The target was the large ribosomal subunit protein uL18 from Dictyoglomus turgidum: MIIKRSRKELRRIRHLRIRKKITGTPERPRLAVYKSLRYIYAQIIDDTKGHTLVAASSLEKELRSQLKSTKNIEAAKLVGEVIAKRALEKGIKRVVFDRGGFLYHGKVKALADSARAAGLEF

The starting binder was a 116-residue nanobody: EVQLVESGGGLVQAGGSLRLSCAASGSISSFRIMGWYRQAPGKQRVVVASIFGDGSIYYSNSVKGRFTISRDNAKNTVYLQMNSLKPEDTAVYYCWLRTRRFNDYWGQGTQVTVSS

This is the structural model for those sequences.
């Protein structure tokens, strides 16, 4: 008998494997990406303290007002720009990228590329 | 719709200086980000410096203190003043712009070669 897991559970399994290799420190915190049905989220996390240092999401009024959609490529680009700018304003320049168990293409890639374009190193 | 034209590249001795220019053509009234990337032989294209619509500026660690990005609003032109050039700075330099509609435009690149 073959037991099929949901897309959500398969993503969670992949993310657990990523987390075995990726840990955020104060010197190089973790840039984590999450996509919901309606929004795109980014966080920069110090895993040694369990603290989110910086966050950005297309749910935020400021970002949402600049978008036609909160879950498309444009939203991913905006979230990437904003997370990077907020990080730089706090003196965070280098991160380790955690693709959240998603494939590195489409929106995830667009977010990462935008964060790099805005000056975040990873 | 937007065209970016880089100029100012060339061959220079280590320790020398170059000034790159990027003129935006077409109808450009605002941008989210403009900046400079470079691609060294066999490597990925990486950010060098960025200037945001609100005037804030970022430099990569490898160029901080040696390179200066600036903008001439009247000419819709972005500059990269490159001082104290090193052989490691040898690359094709690309101008990049993201519009308020999130469209990305790239110049065709200008070669910078720094000889030792």
């Amino acid at each position: 008998m073959i037991i099929k897991r949901s897309r959500k559970e398969l993503r969670r399994i992949r993310h657990l494997r990523i987390r075995k290799k990726i840990t955020g420190t104060p010197e190089r915190p973790r840039l984590a990406v999450y996509k919901s049905l309606r929004y795109i989220y980014a966080q920069i996390i110090d895993d040694t303290k369990g603290h989110t240092l910086v966050a950005a999401s297309s749910l935020e009024k400021e970002l949402r007002s600049q978008l036609k959609s909160t879950k498309n490529i444009e939203a991913a680009k905006l979230v990437g720009e904003v997370i990077a700018k907020r990080a730089l304003e706090k003196g965070i320049k280098r991160v380790v990228f955690d693709r959240g168990g998603f494939l590195y293409h489409g929106k995830v890639k667009a977010l990462a590329d935008s964060a790099r374009a805005a000056g975040l190193e990873f | 719709e937007v065209q970016l034209v880089e100029s100012g590249g060339g061959l220079v001795q280590a320790g020398g200086s170059l000034r790159l220019s990027c003129a935006a053509s077409g109808s450009i009234s605002s941008f989210r980000i403009m900046g400079w990337y470079r691609q060294a032989p066999g490597k990925q294209r990486v950010v060098v410096a960025s200037i945001f619509g609100d005037g804030s500026i970022y430099y990569s660690n490898s160029v901080k203190g040696r390179f200066t990005i600036s903008r001439d609003n009247a000419k819709n032109t972005v500059y990269l003043q490159m001082n104290s050039l090193k052989p490691e700075d040898t690359a094709v330099y690309y101008c990049w712009l993201r519009t308020r509609r999130f469209n990305d435009y790239w110049g065709q690149g200008t070669q910078v070669t720094v000889s030792s």

The site comprised a helical surface of the target, including Q66, E74 to L88 and D113 to A118, together with loop residues L67, G119 and E121. Numbering ran sequentially along each chain and followed no antibody scheme. In the starting design, binder R32 (CDR1) and R98 (CDR3) formed salt bridges with target E81, while binder D104 (CDR3) paired with target K77. CDR2 lay against target K85, L88 and A117 to G119, and binder Y37 and W96 rested on target A117. All structures and effects described here were computed rather than measured, each effect being judged from a structure prediction model's score for the interface.

The first mutant combined Y58W, R98Q and R101K and was predicted to diminish binding greatly relative to the starting design. Binder Y58 had lain against target L88 and G119, whereas binder R101 had only grazed target E74. Binder R98 had engaged target K77, E81 and S114, and glutamine could not have kept its salt bridge. The mutant could not be placed reliably on the target, so that loss remained only a plausible cause.

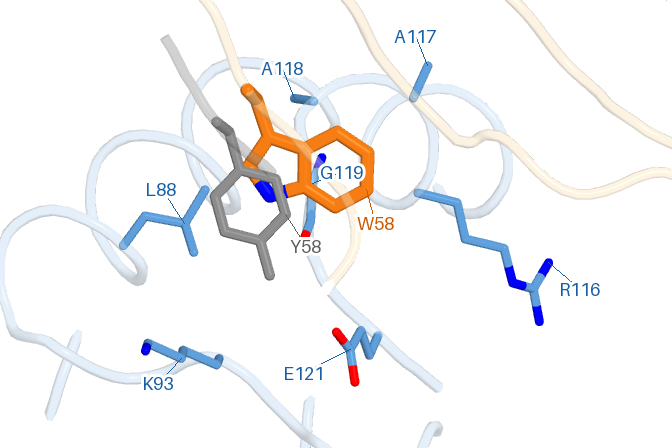
Y58W is shown near target L88, A118 and G119, with the old side chain in gray, the new one in orange and target residues in blue. Throughout, dashed lines are the polar contacts of just the one model drawn; the discussion ignores those that don't recur across predictions.

The CDR3 replacement F102L was superior by the score and became the running best. Phenylalanine had spread across target L67, E74, K77 and L78; leucine kept only the packing against E74 and the backbone hydrogen bond to K77. Elsewhere, binder F52 reached target E81 and binder N61 hydrogen-bonded to target E121, while binder Y37 lost its packing on target A117 and binder R98 its salt bridge. The smaller side chain may have let the whole nanobody settle more favorably.

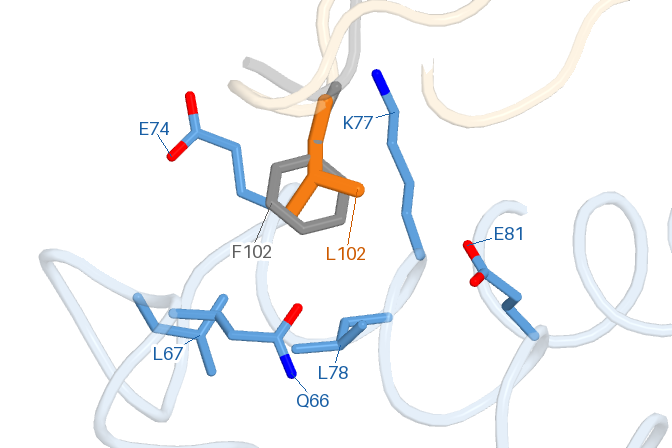
F102L is shown among target L67, E74, K77 and L78.

On this background, Y58F left the score essentially unchanged and was not retained. Both rings lay against target A118 and G119, suggesting that the hydroxyl of this CDR2 tyrosine contributed little.

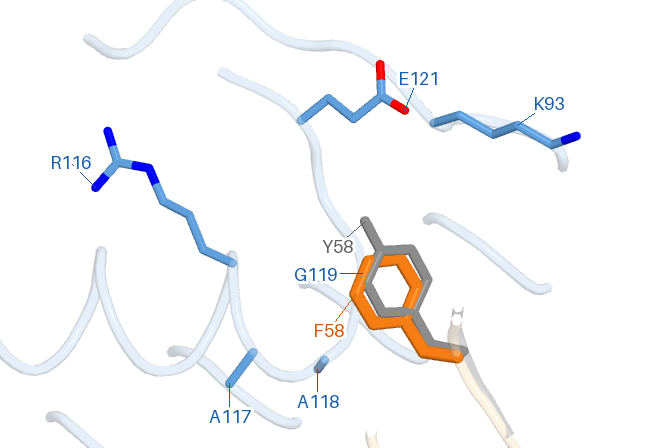
Y58F is shown beside target A118 and G119.

A mutant carrying S56K, L102Y and D104Y was far inferior to the running best by the score. No credible complex emerged, but D104Y removed the acid that had paired with target K77, and L102Y returned a large ring to the position beside target E74. S56K also put a positive charge where serine had brushed target K85. Any of these could have contributed.

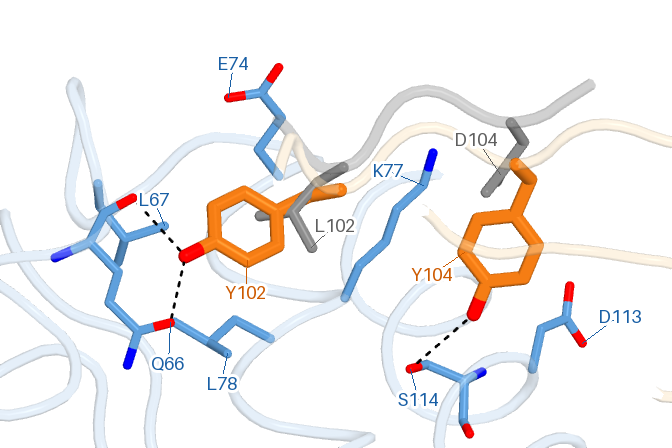
L102Y and D104Y are shown with target E74, K77, L78 and S114.

Together, F52M, R101G and L102R were predicted to diminish binding sharply. The ring of binder F52 had covered target E81, K85 and A118, and binder L102 had lain against target E74, which binder R101 scarcely reached. The mutant's position on the target was uncertain, and the loss of the ring could not be separated from the shift of positive charge along CDR3.

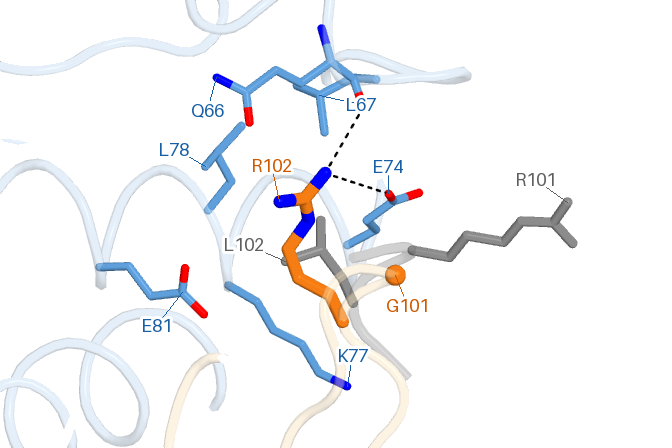
L102R and R101G are shown near target E74, K77 and E81.

Tested alone, Y58W was about level with the running best by the score and was set aside. Where tyrosine had contacted target A118 and G119, tryptophan lay against G119 and hydrogen-bonded to its backbone. This tolerance of a larger ring pointed toward the CDR3 replacements as the source of the first mutant's decline, although the backgrounds differed.

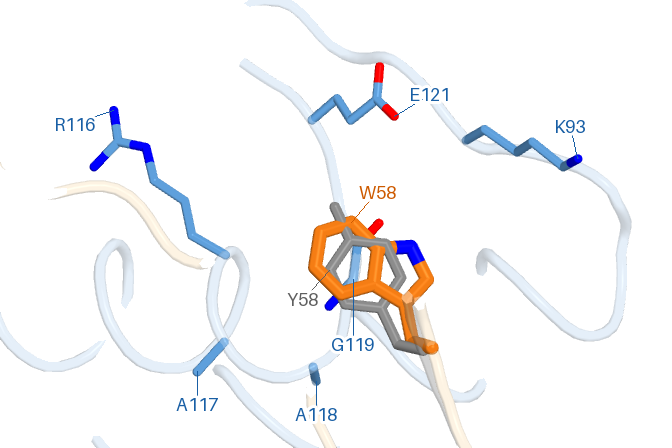
Y58W is shown alongside target A118, G119 and E121.

The combination of M34I, L102F and N103R was inferior by the score. The restored phenylalanine regained target L67, K77 and L78 as packing partners, while neither binder I34 nor R103 made a lasting contact. Much of the starting arrangement returned, and the hydrogen bonds from binder S50 to target A117 and from binder N61 to target E121 disappeared. This agreed with a preference for leucine at binder position 102, though the other replacements may have mattered.

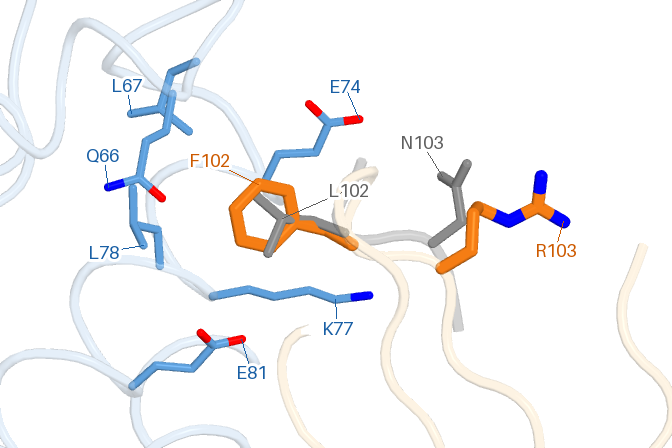
L102F and N103R are shown with target L67, E74, K77 and L78.

By itself, L102R was predicted to diminish binding greatly. Arginine kept leucine's contacts and added salt bridges to target E74 and E81, a hydrogen bond to target Q66 and packing against target K77 and L78. Binder R98 also regained target E81 as binder F52 lost it. These richer contacts did not explain the result; one possibility was that confining a charged group cost more in lost hydration than its partners repaid.

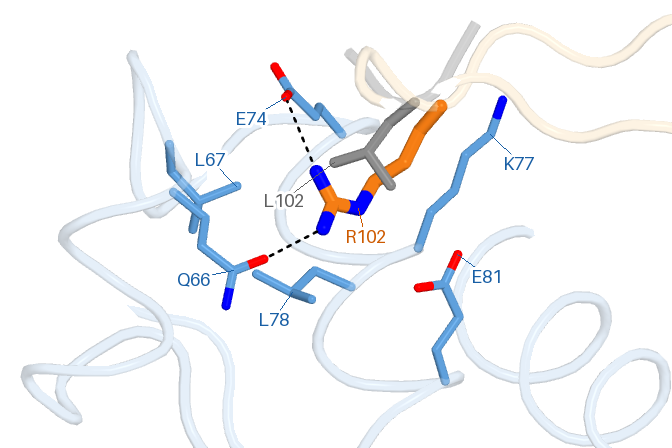
L102R is shown among target Q66, E74, K77, L78 and E81.

The mutant with R32Y, Y59F and D104S was far inferior by the score. Binder R32 had hydrogen-bonded to target Q66 and paired with target E81, binder D104 had paired with target K77, and binder Y59 had made no stable contact. No dependable pose was obtained, but removing complementary charges from both CDR1 and CDR3 offered a likely explanation.

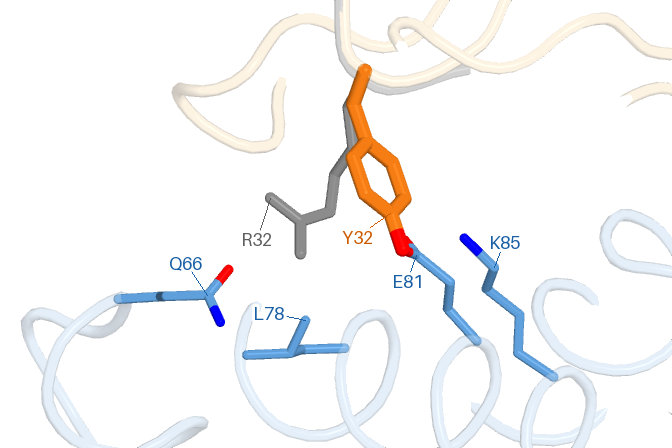
R32Y, laid onto the earlier design's pose, is shown near target Q66 and E81.

A large drop in predicted binding followed the single replacement L102E. The model no longer settled on a binding geometry. Leucine had lain against target E74, with target E81 nearby, so an acid here was probably repelled despite the neighboring target K77. Charges of both signs had now fared much worse than leucine.

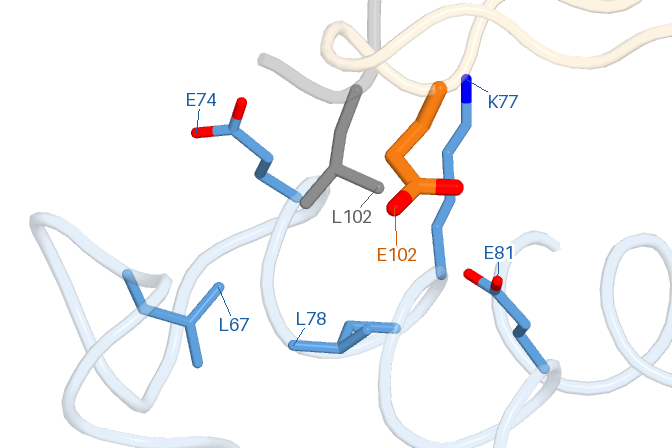
L102E is shown near target E74, K77 and E81.

Introducing S56D, Y58H and R98L gave a mutant that was far inferior by the score. Aspartate might have complemented target K85, but histidine offered target A118 and G119 a smaller, more polar ring, and leucine could not reproduce the hydrogen bond from binder R98 to target S114. Without a trustworthy complex, these effects could not be told apart.

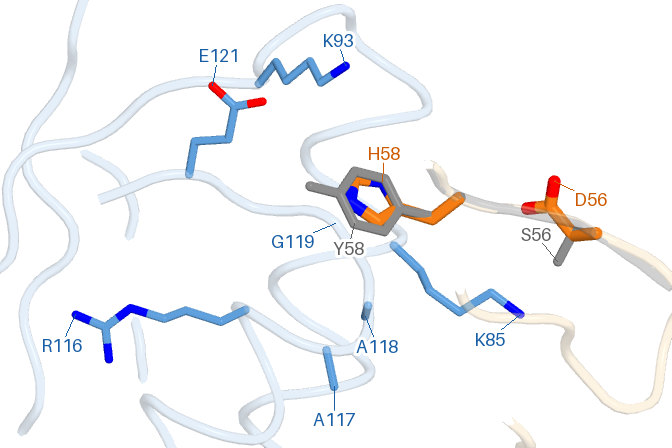
Y58H and S56D, superimposed on the earlier design's pose, are shown with target K85, A118 and G119.

R32F, S50T and R98T were jointly predicted to diminish binding severely. The mutant lacked both binder arginines that had faced the region around target E81, and it added a methyl group where binder S50 had bonded to the backbone of target A117. Its placement was unresolved, leaving lost charge complementarity and crowding as possible causes.

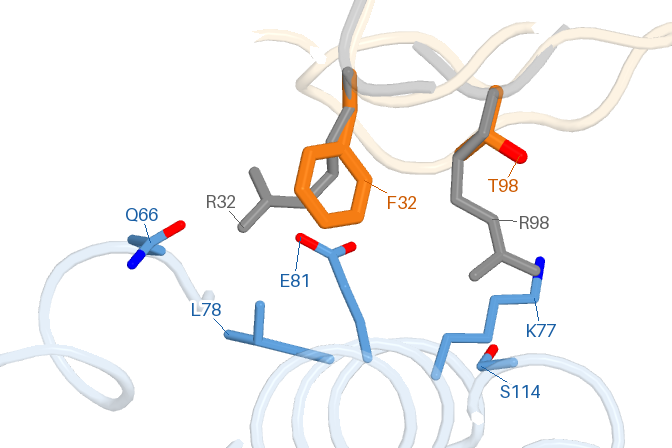
R32F and R98T, laid onto the earlier design's pose, are shown with target Q66, K77, E81 and S114.

The CDR2 mutant F52L, Y58R and Y59W was inferior to the running best by the score. Leucine kept phenylalanine's contact with target K85 but lost target E81 and A118. Arginine retained tyrosine's packing, extended it to target L88 and hydrogen-bonded to the backbone of target A118, while tryptophan only skimmed target E121. Binder R98 recovered its salt bridge. This mixture of gains and losses singled out no cause.

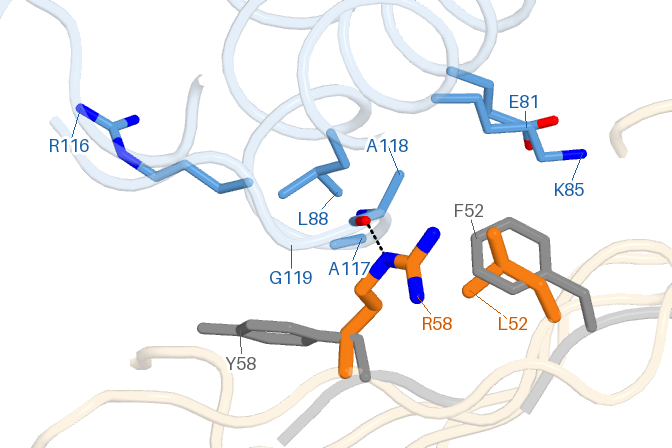
Y58R and F52L are shown with target E81, K85, L88, A118 and G119.

At the base of CDR3, W96F was predicted to diminish binding. Phenylalanine still touched target A117, as tryptophan had, but the surrounding contacts shifted. Binder Y37 and I33 gained contact with target A117 and A118, respectively, whereas binder S50 lost its hydrogen bond and binder F52 left target E81 and A118. The larger indole may therefore have helped to seat CDR2.

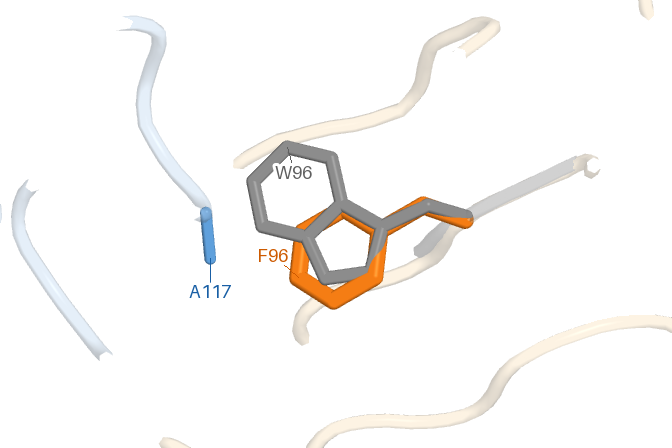
W96F is shown beside target A117, with the old binder laid onto the new pose.

The mutant bearing R32S, S50Y and Y58H proved far inferior by the score. Serine could not replace the salt bridge from binder R32 to target E81, while the other replacements altered the surface facing target A117 to G119, adding bulk at one position and polarity at the other. No convincing pose was available to distinguish these effects.

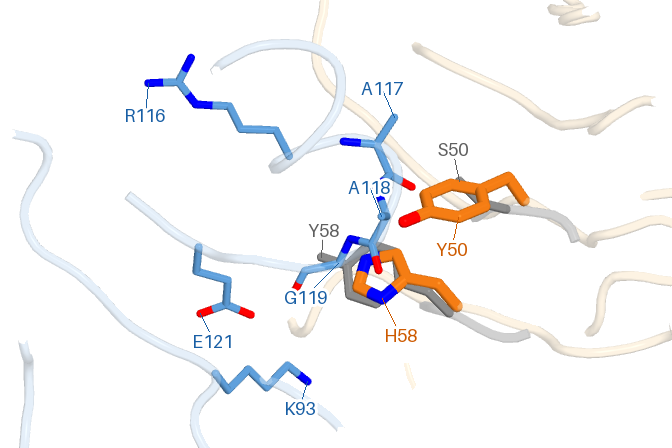
Y58H and S50Y, placed on the earlier design's pose, are shown near target A117, A118 and G119.

Combining F52N, N103Q and D104Y was predicted to diminish binding greatly, and left the docking uncertain. Asparagine replaced a hydrophobic ring over target E81, K85 and A118 with a small polar group, and tyrosine removed the charge opposite target K77. Both seemed likelier causes than the conservative change at binder N103, which had hardly met target E74.

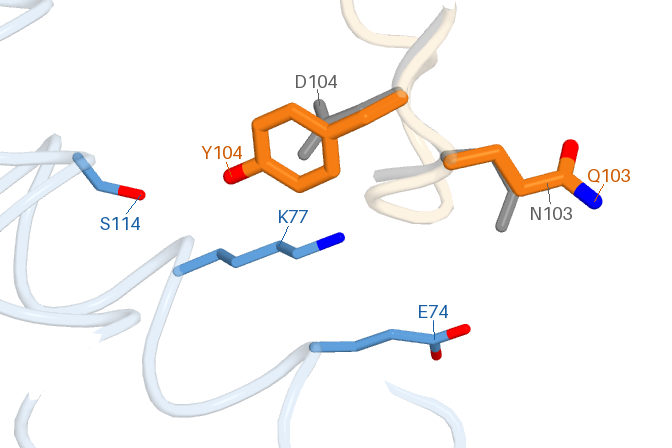
D104Y and N103Q, laid onto the earlier design's pose, are shown with target E74, K77 and S114.

S50Y alone was far inferior by the score. The small binder serine had hydrogen-bonded to the backbone of target A117, and with tyrosine no reliable complex was found. The ring probably could not fit where the chains approached so closely, which could also have sufficed to explain the earlier triple mutant containing it.

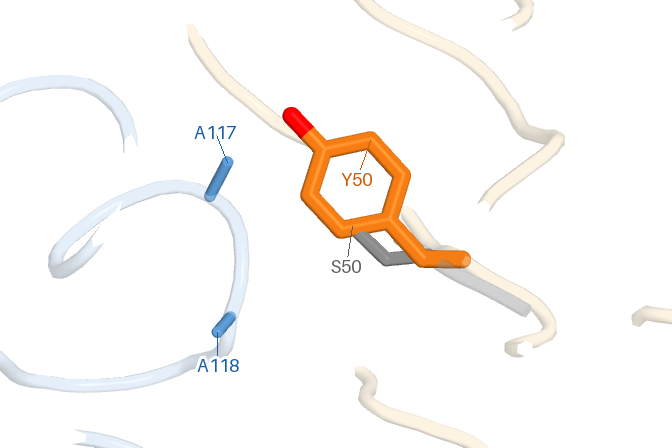
S50Y is shown next to target A117 and A118.

The combination of F52L, Y58F and R101G was predicted to boost binding and became the running best. Binder L52 kept only target A118 of the former ring's partners, binder F58 added target L88 to A118 and G119, and binder G101, like arginine before it, merely grazed target E74. In the binder framework, V47 met target R116, and K64 exchanged an unfavorable proximity to target K93 for a salt bridge with target E121. Binder R98 paired again with target E81, while binder D54 lost its bridge to target K85. No single replacement could be credited, although the inferior result of F52L alongside Y58R and Y59W showed that its companions mattered.

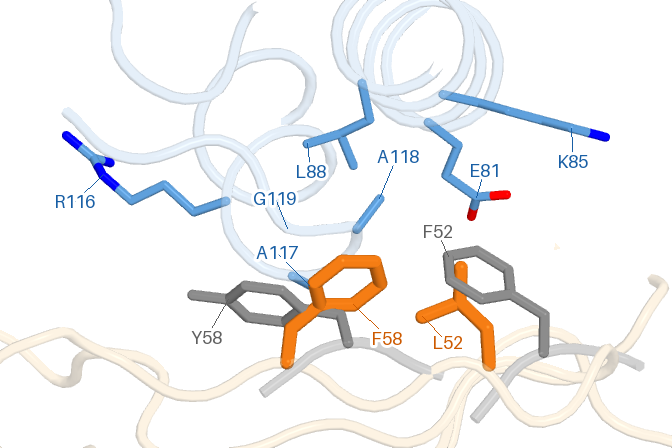
Y58F and F52L are shown with target K85, L88, A118 and G119.

This mutant was the best overall, carrying F52L, Y58F, R101G and F102L. It was far superior to the starting design by the score, and its interface was predicted with confidence.

Its sequence was: EVQLVESGGGLVQAGGSLRLSCAASGSISSFRIMGWYRQAPGKQRVVVASILGDGSIFYSNSVKGRFTISRDNAKNTVYLQMNSLKPEDTAVYYCWLRTRGLNDYWGQGTQVTVSS

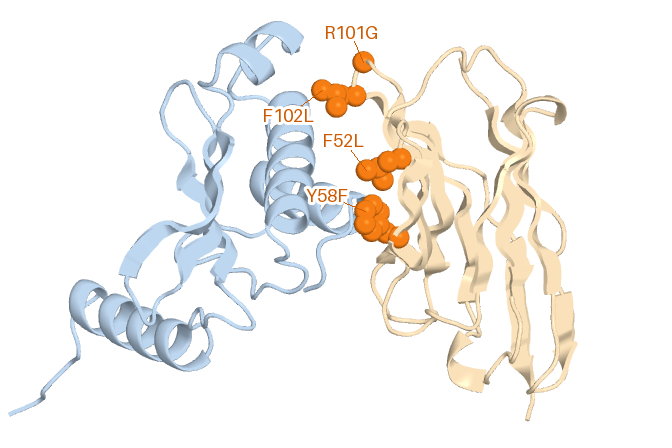
The whole final complex is shown with the target in pale blue, the binder in pale orange and the side chains that differ from the start as orange spheres.

Taken together, the predictions favored complementary charges around target K77 and E81, supplied by binder D104, R32 and R98. Every mutant that replaced one of these fared far worse, although none was replaced alone. At binder position 102, facing target E74, K77 and L78, they favored a moderately sized hydrophobic side chain: leucine surpassed phenylalanine and arginine even though both made more extensive contacts.

Along target A117 to G119, the predictions favored a small hydrogen-bonding serine at binder position 50, tryptophan at 96 and an uncharged aromatic ring at 58, where tyrosine, phenylalanine and tryptophan were comparable. Binder position 52 was hydrophobic in every running best, and in the final design binder V47, N61 and K64 extended the interface to target R116 and E121. The changes to avoid, by these predictions, were a bulky ring at binder position 50, a smaller ring at 96, either charge at 102, and combinations that removed the charged partners of target K77 and E81.